Q: What surface of the target does this nanobody cover?

A: It covers a mix of helices, strands and loops on a DUF1330 domain-containing protein from Pseudomonadota, where nonpolar side chains lie beside charged ones. All structures and outcomes here come from a prediction model, not measurement, and real binding may differ.

Q: These are the sequences, each numbered sequentially, without an antibody scheme.

Target: MTAYLIVYRETPVTDPEAIAEYSRRNQENAPASQAQFSVVPRVVYGKAEGLEGPTPDGVVMLEFPTVEAARGWYESEAYQQAIPFRLKAAKWRVVLVEGLG

Starting binder: QVQLQESGGGLVQAGGSLRLSCAASGNTFSVKTMGWYRQAPGKERELVASILRDGDTDYADSVKGRFTISRDNAKNTVYLQMNSLKPEDTAVYYCAAGLSQSARLEDLAFDFFGYWGQGTQVTVSS

Predicted structure:
């Protein structure tokens, strides 16, 4: 079953250097992540509208071929080492959800 | 595949100007953002300017007011006008392209800039 990882940035960025470090690490790791986990971006900070409740500051949606691939990416050493920089920079809600396919 | 070709680098004296160009070719349909990174010797690569297909831009604080990014969508080309150049602007400048639908530098954290040019050297002498 396909899986989706939906990332909500709930607040503006308050630590630009931290988010820049997170970005740099992701860019360095992206070829390996795409090869190992088959990640496909479906939403990358497209304009969002909060139809009920507050609008998040940004939304990313990543598609994976399986829940296991999505969890594997999230729990990978490379990504886990990047997470503290992301958490320092803003408030987030991250959801892993199984799709229909 | 997307190929990026930079041009316009060179040697310039402090206070001078250069204009960098980056032409994108190949399967450019999915390219939403383009931008310029730079890497000075012994330093980490930094994003200095980005531009969205609709013209929205963002800049690093170190270059605001001196650098201007622009694009010609018909030519799939972005430009970086660099004015009031300083020795600390000396670096290899790389063009990059990605999927983000936002120009904000802080939004590029999940933008897999999978396409990079070969880089062009900018040297600013005192």
């Amino acid at each position: 079953m396909t899986a989706y990882l939906i990332v909500y940035r709930e607040t503006p960025v308050t630590d630009p250097e931290a988010i820049a470090e997170y970005s740099r690490r992701n860019q360095e790791n992206a070829p390996a992540s795409q090869a190992q986990f088959s990640v496909v971006p479906r939403v990358v900070y497209g304009k969002a509208e909060g139809l009920e409740g507050p609008t998040p500051d940004g939304v990313v949606m990543l598609e994976f071929p399986t829940v296991e691939a999505a969890r594997g990416w999230y729990e990978s050493e490379a990504y886990q080492q990047a997470i503290p920089f992301r958490l320092k920079a803003a408030k987030w809600r991250v959801v892993l959800v199984e799709g229909l396919g | 595949q997307v190929q990026l070709q930079e041009s316009g680098g060179g040697l310039v004296q402090a206070g001078g100007s250069l204009r960098l160009s980056c032409a994108a070719s190949g399967n450019t349909f999915s390219v939403k953002t383009m931008g310029w990174y730079r890497q000075a010797p012994g330093k980490e690569r930094e994003l200095v300017a980005s531009i969205l297909r609709d013209g929205d831009t963002d800049y690093a604080d170190s270059v605001k007011g001196r650098f201007t990014i622009s694009r010609d969508n018909a030519k799939n080309t972005v430009y970086l006008q660099m004015n009031s150049l300083k020795p600390e602007d000396t670096a290899v400048y790389y063009c990059a392209a990605g999927l983000s639908q936002s120009a904000r530098l802080e939004d590029l954290a999940f933008d897999f800039f999978g396409y990079w040019g070969q880089g062009t050297q900018v040297t600013v002498s005192s």

The first mutant has glycine in place of Asp107 and methionine in place of Phe110, both in the binder's CDR3 loop. How does it fare?

A: It ranks worse. Asp107 forms a salt bridge with target Arg9, which glycine cannot do. Methionine gives up the ring's contacts with target Val7, Tyr22 and Val60, reaching Arg9 and Ile19 instead. Either swap could be responsible.

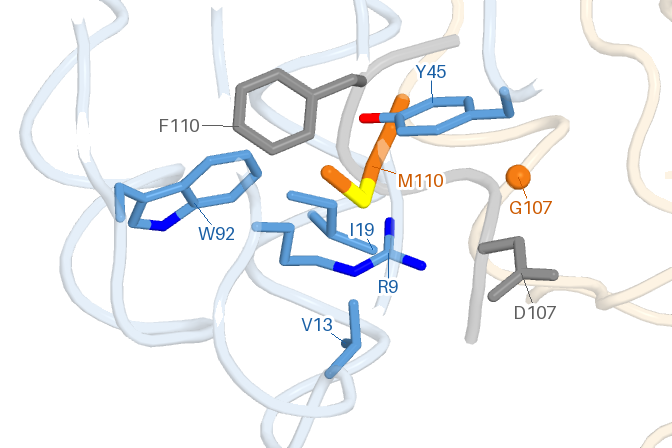
Gly107 and Met110 (orange) are overlaid with the old residues (gray) near target Arg9, Ile19 and Tyr45 (blue). Here and below, any dashes link polar atoms that lie close in one sampled model; the text counts only contacts that most of the models share.

Q: What about histidine in place of Arg104 and tryptophan in place of Phe110?

A: That is a predicted loss. Tryptophan keeps the old ring's contacts and adds a hydrogen bond to target Tyr45. Histidine, however, loses Arg104's salt bridge and hydrogen bond to target Asp57, which may be the greater cost.

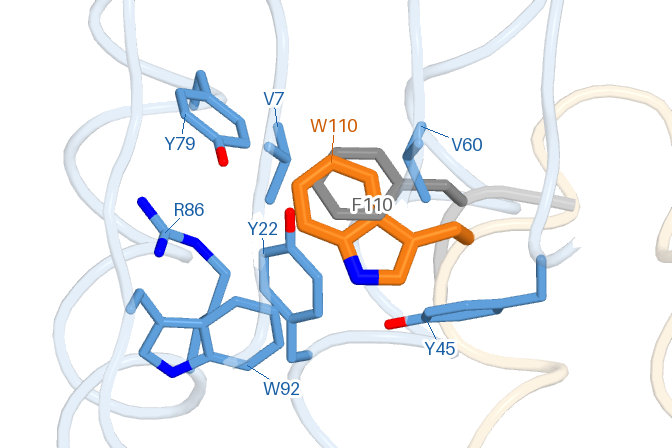
Tryptophan in place of Phe110 appears among target Val7, Tyr22, Tyr45 and Trp92.

Q: And alanine in place of Ser100, with glutamate in place of Asp107?

A: The calculation disfavors it. Alanine, like serine, only grazes the target. Glutamate keeps the bridge to target Arg9, but the longer acid approaches target Asp57, possibly causing repulsion.

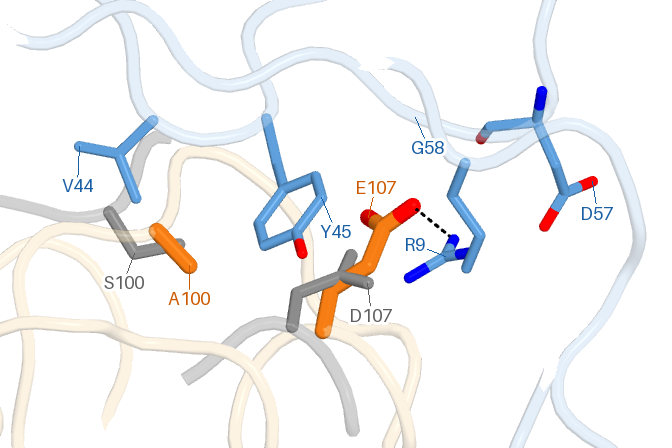
The swaps to Ala100 and Glu107 are shown with target Arg9, Val44 and Asp57.

Q: What follows from isoleucine in place of Arg104 and tyrosine in place of Phe110?

A: A large predicted loss, with no reliable binding position from which to read contacts. Isoleucine cannot pair with target Asp57, and tyrosine brings a hydroxyl to a largely nonpolar patch, but neither effect is isolated.

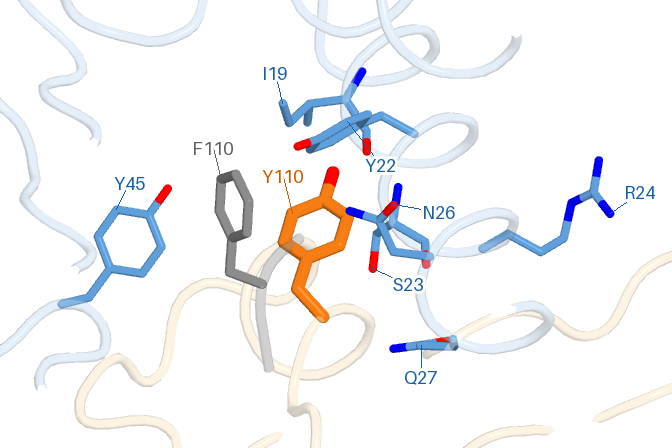
Tyrosine in place of Phe110 is laid onto the parent's pose near target Tyr22, Ser23 and Tyr45.

Q: How does valine in place of Leu99, in CDR3, do?

A: It ranks better and becomes the parent sequence. Valine keeps leucine's contact with target Pro41 and adds Val44. The binder shifts, so its Asp111 meets target Ser23 while its Phe110 leaves target Tyr22 and Tyr45. The shorter side chain may let the loop settle more comfortably.

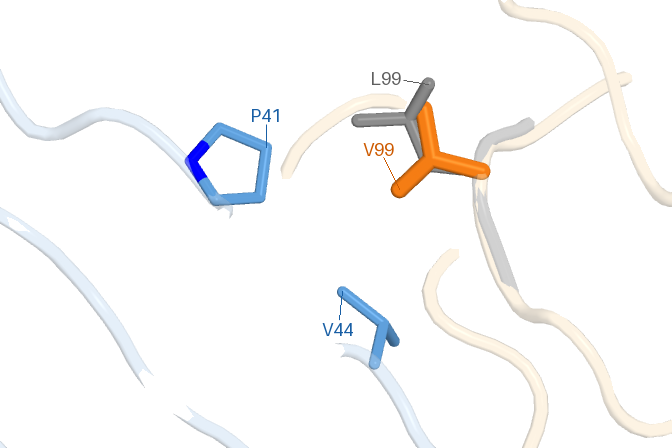
Valine in place of Leu99 is drawn beside target Pro41 and Val44.

Q: What of lysine in place of Ser100 and serine in place of Leu108?

A: The pair is predicted to be advantageous, and both join the parent sequence. Lysine's long chain rests against target Val44, which Ser100 only brushes. Position 108 stays marginal, but neighboring Ala109 gains contact with target Ile19 and Tyr22, and its backbone hydrogen-bonds to target Ser23. The credit cannot be divided.

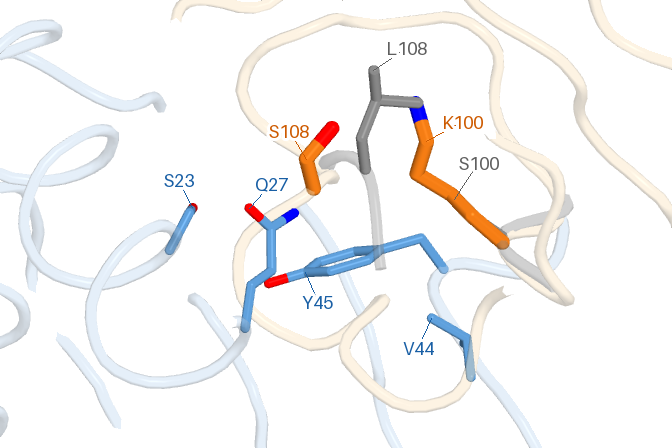
The swaps to Lys100 and Ser108 appear with target Ser23, Gln27, Val44 and Tyr45.

Q: Suppose we take isoleucine in place of Glu106 and glutamate in place of Phe110?

A: The rank is about unchanged, so the parent sequence stays. Isoleucine gives up the salt bridge to target Arg9, keeps Val13 and adds Ile19. Glu110 loses all the ring's packing, including target Val7 and Val60. The contacts do not explain why so much loss is tolerated.

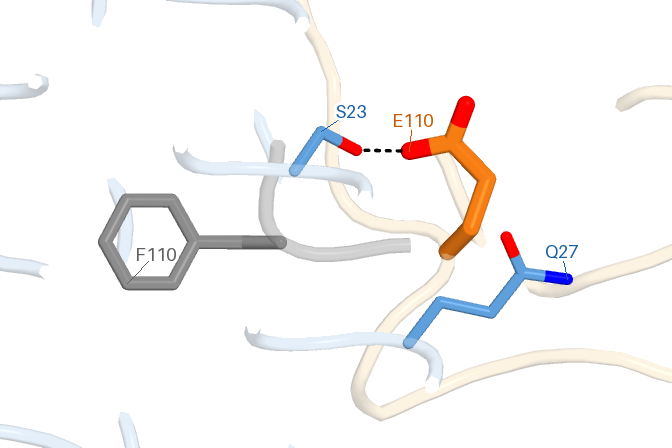
Glutamate in place of Phe110 is overlaid with the old binder near target Ser23 and Gln27.

Q: And arginine in place of Asp107?

A: It ranks far worse. The salt bridge with target Arg9 becomes a meeting of positive charges, the likely cause. Arg107 also hydrogen-bonds to the backbone of target Asp57, while binder Arg104 loses its own bond there.

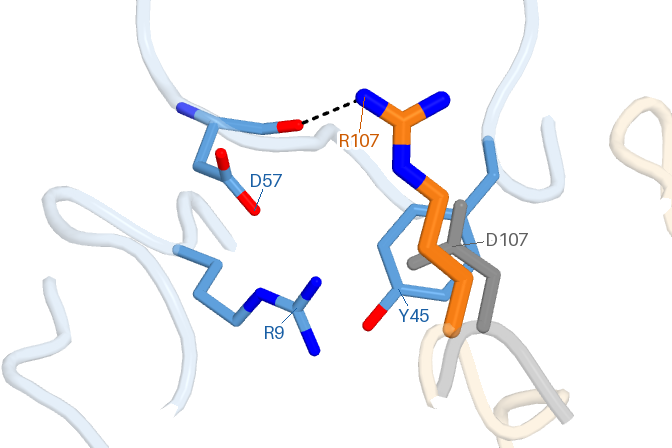
Arginine in place of Asp107 is shown with target Arg9, Tyr45 and Asp57.

Q: What happens with isoleucine in place of Gln101 and alanine in place of Asp107?

A: This is predicted to be very damaging, and the binder's placement becomes uncertain. In the parent sequence, Gln101 pairs backbone to backbone with target Val44 and makes a further hydrogen bond to that backbone. Isoleucine's side chain cannot hydrogen-bond, and alanine cannot bridge to target Arg9, so both may contribute.

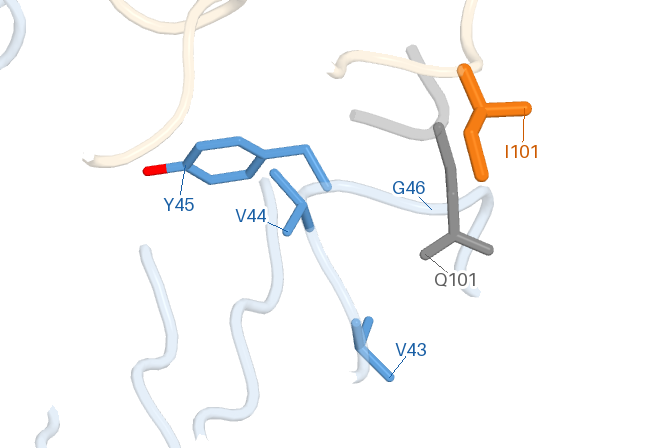
Isoleucine in place of Gln101 appears beside target Val43, Val44, Tyr45 and Gly46.

Q: How about serine in place of Asp111 and lysine in place of Phe112?

A: The calculation strongly disfavors it and yields no dependable complex. Asp111 scarcely reaches the target, whereas Phe112 nestles against target Asn26, Gln27, Ala30 and Trp73. Putting a charge where that ring sits is plausibly the larger problem.

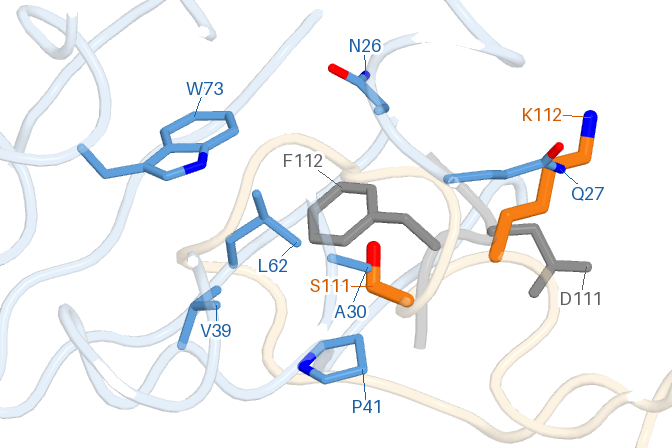
The swaps to Ser111 and Lys112 are laid onto the parent's pose near target Gln27, Ala30 and Trp73.

Q: And serine in place of Arg104, with histidine in place of Asp111?

A: That mutant ranks worse. Serine loses arginine's links to target Asp57, and binder Glu106 loses its bridge to target Arg9. Histidine remains peripheral, so the disturbed charge network seems the likelier cause.

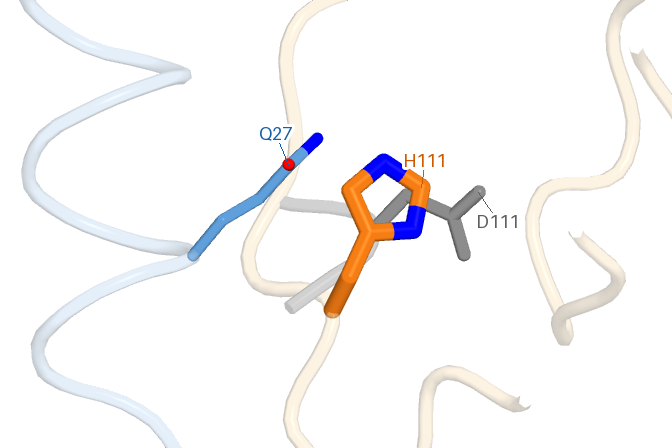
Histidine in place of Asp111 is drawn with target Gln27.

Q: What comes of asparagine in place of Glu106 and aspartate in place of Ser108?

A: They are predicted to be tolerated, with no clear change, and are not kept. Asn106 trades the salt bridge with target Arg9 for a backbone hydrogen bond. Asp108 hydrogen-bonds to target Tyr45 and meets Ile19 and Tyr22, which binder Ala109 releases. These exchanges may cancel out.

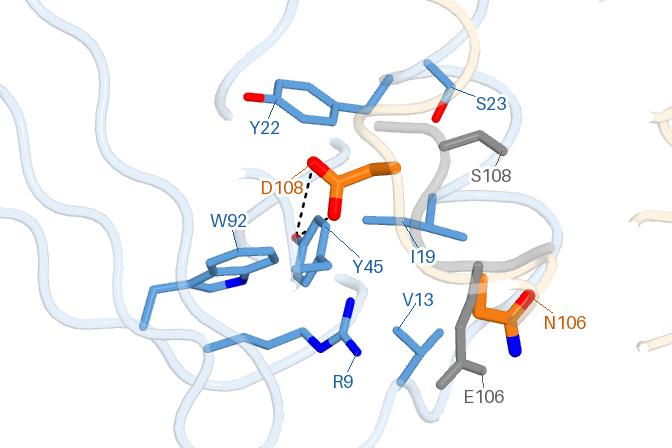
The swaps to Asn106 and Asp108 appear with target Arg9, Ile19, Tyr22 and Tyr45.

Q: What about isoleucine in place of Gln101 with lysine in place of Arg104?

A: The predicted loss is large, and no trustworthy arrangement emerges. Lysine keeps the charge but may not reproduce arginine's bonding to target Asp57. Both mutants carrying Ile101 rank far worse, which casts suspicion on it without isolating it.

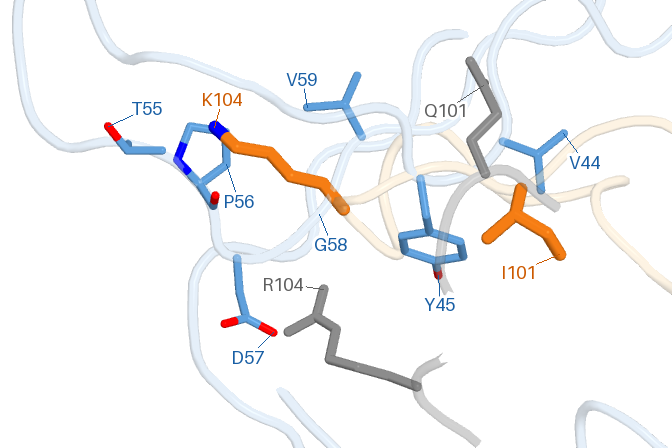
The swaps to Ile101 and Lys104 are laid onto the parent's pose near target Val44, Tyr45 and Asp57.

Q: And serine in place of Phe29 in CDR1, with aspartate in place of Gly114 in CDR3?

A: This is a predicted gain, and both enter the parent sequence. Position 29 has no stable target contact before or after, and Asp114 merely skims target Gln27, which glycine does not steadily reach. Binder Ala109 even loses its hydrogen bond to target Ser23. The contacts leave this gain unexplained.

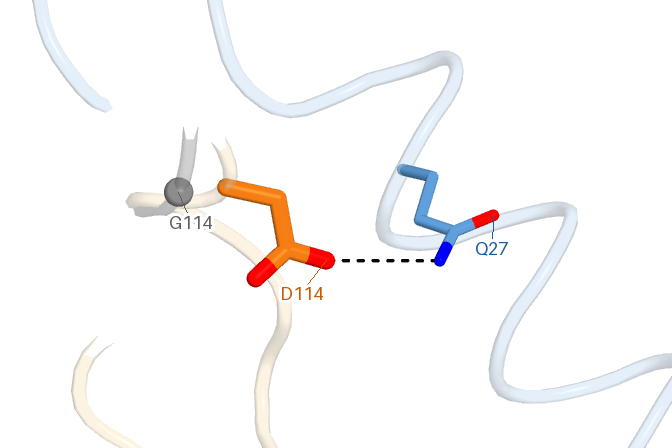
Aspartate in place of Gly114 is shown with target Gln27.

Q: How does aspartate in place of Val99 fare?

A: It is predicted to be damaging. Valine sits against target Pro41, while aspartate hardly engages Pro41 or Val44. A charge probably suits this nonpolar spot poorly.

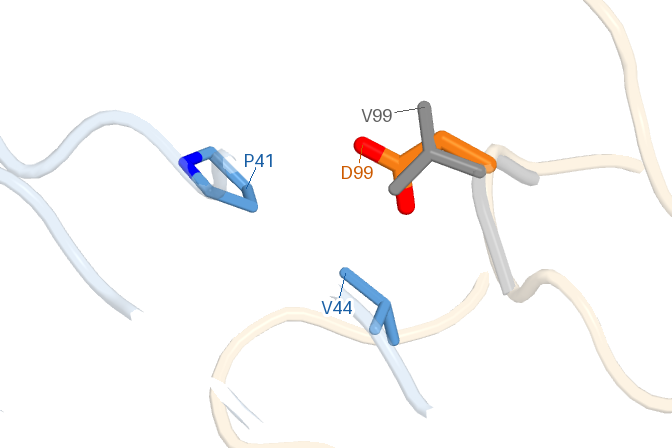
Aspartate in place of Val99 appears beside target Pro41 and Val44.

Q: And phenylalanine in place of Ser102, with tyrosine in place of Phe112?

A: It ranks far worse, with a structure too uncertain to interpret. In the parent sequence, Ser102 lightly touches target Val44 and Tyr45, and Phe112 fits against target Ala30, Leu62 and Trp73. Either added bulk at 102 or a buried hydroxyl at 112 could interfere.

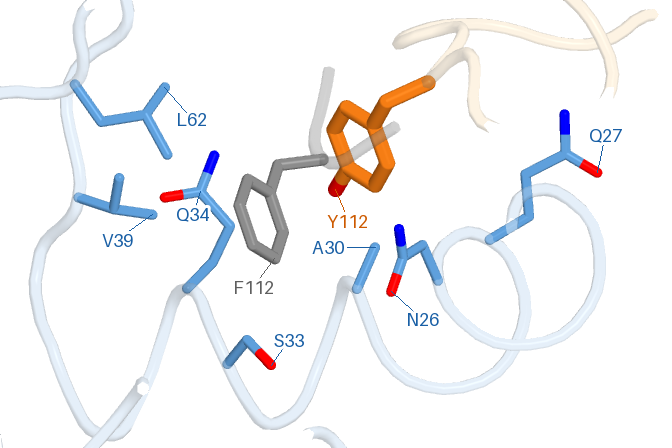
Tyrosine in place of Phe112 is laid onto the parent's pose near target Ala30, Val39 and Leu62.

Q: Which design ranks best overall?

A: The one carrying Ser29, Val99, Lys100, Ser108 and Asp114. It ranks far better than the start, and its interface is predicted with confidence.

Final binder: QVQLQESGGGLVQAGGSLRLSCAASGNTSSVKTMGWYRQAPGKERELVASILRDGDTDYADSVKGRFTISRDNAKNTVYLQMNSLKPEDTAVYYCAAGVKQSARLEDSAFDFFDYWGQGTQVTVSS

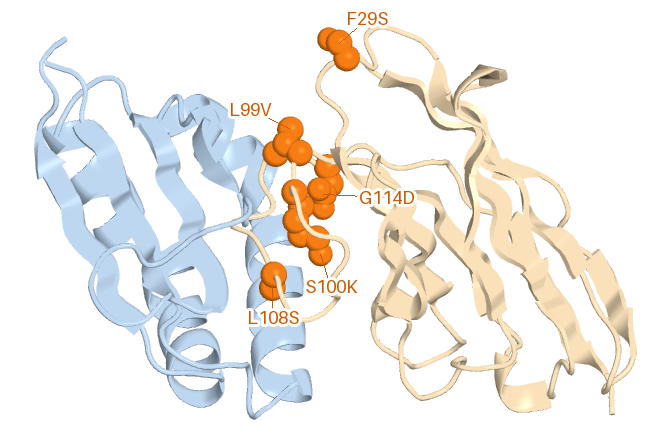
The whole complex shows the target in pale blue and the binder in pale orange, with swapped side chains as orange spheres.

Q: What does this target want from a binder?

A: The predictions favor a CDR3 that matches both target charges, with Asp107 facing target Arg9 and Arg104 facing target Asp57. Along target Pro41 to Gly46, they favor a compact nonpolar Val99, a hydrogen-bonding Gln101 and Lys100, whose gain is shared with Ser108. They also favor keeping Phe112 against target Ala30, Leu62 and Trp73. In the framework, binder Tyr37 hydrogen-bonds to target Gln27 and binder Glu44 pairs with target Arg24, though no swap tests either.

Binder Glu106 and Phe110 appear more negotiable than their contacts suggest. Single swaps argue against a positive charge at 107 or an acid at 99. Paired swaps argue, less directly, against replacing binder Gln101, Arg104 or Phe112.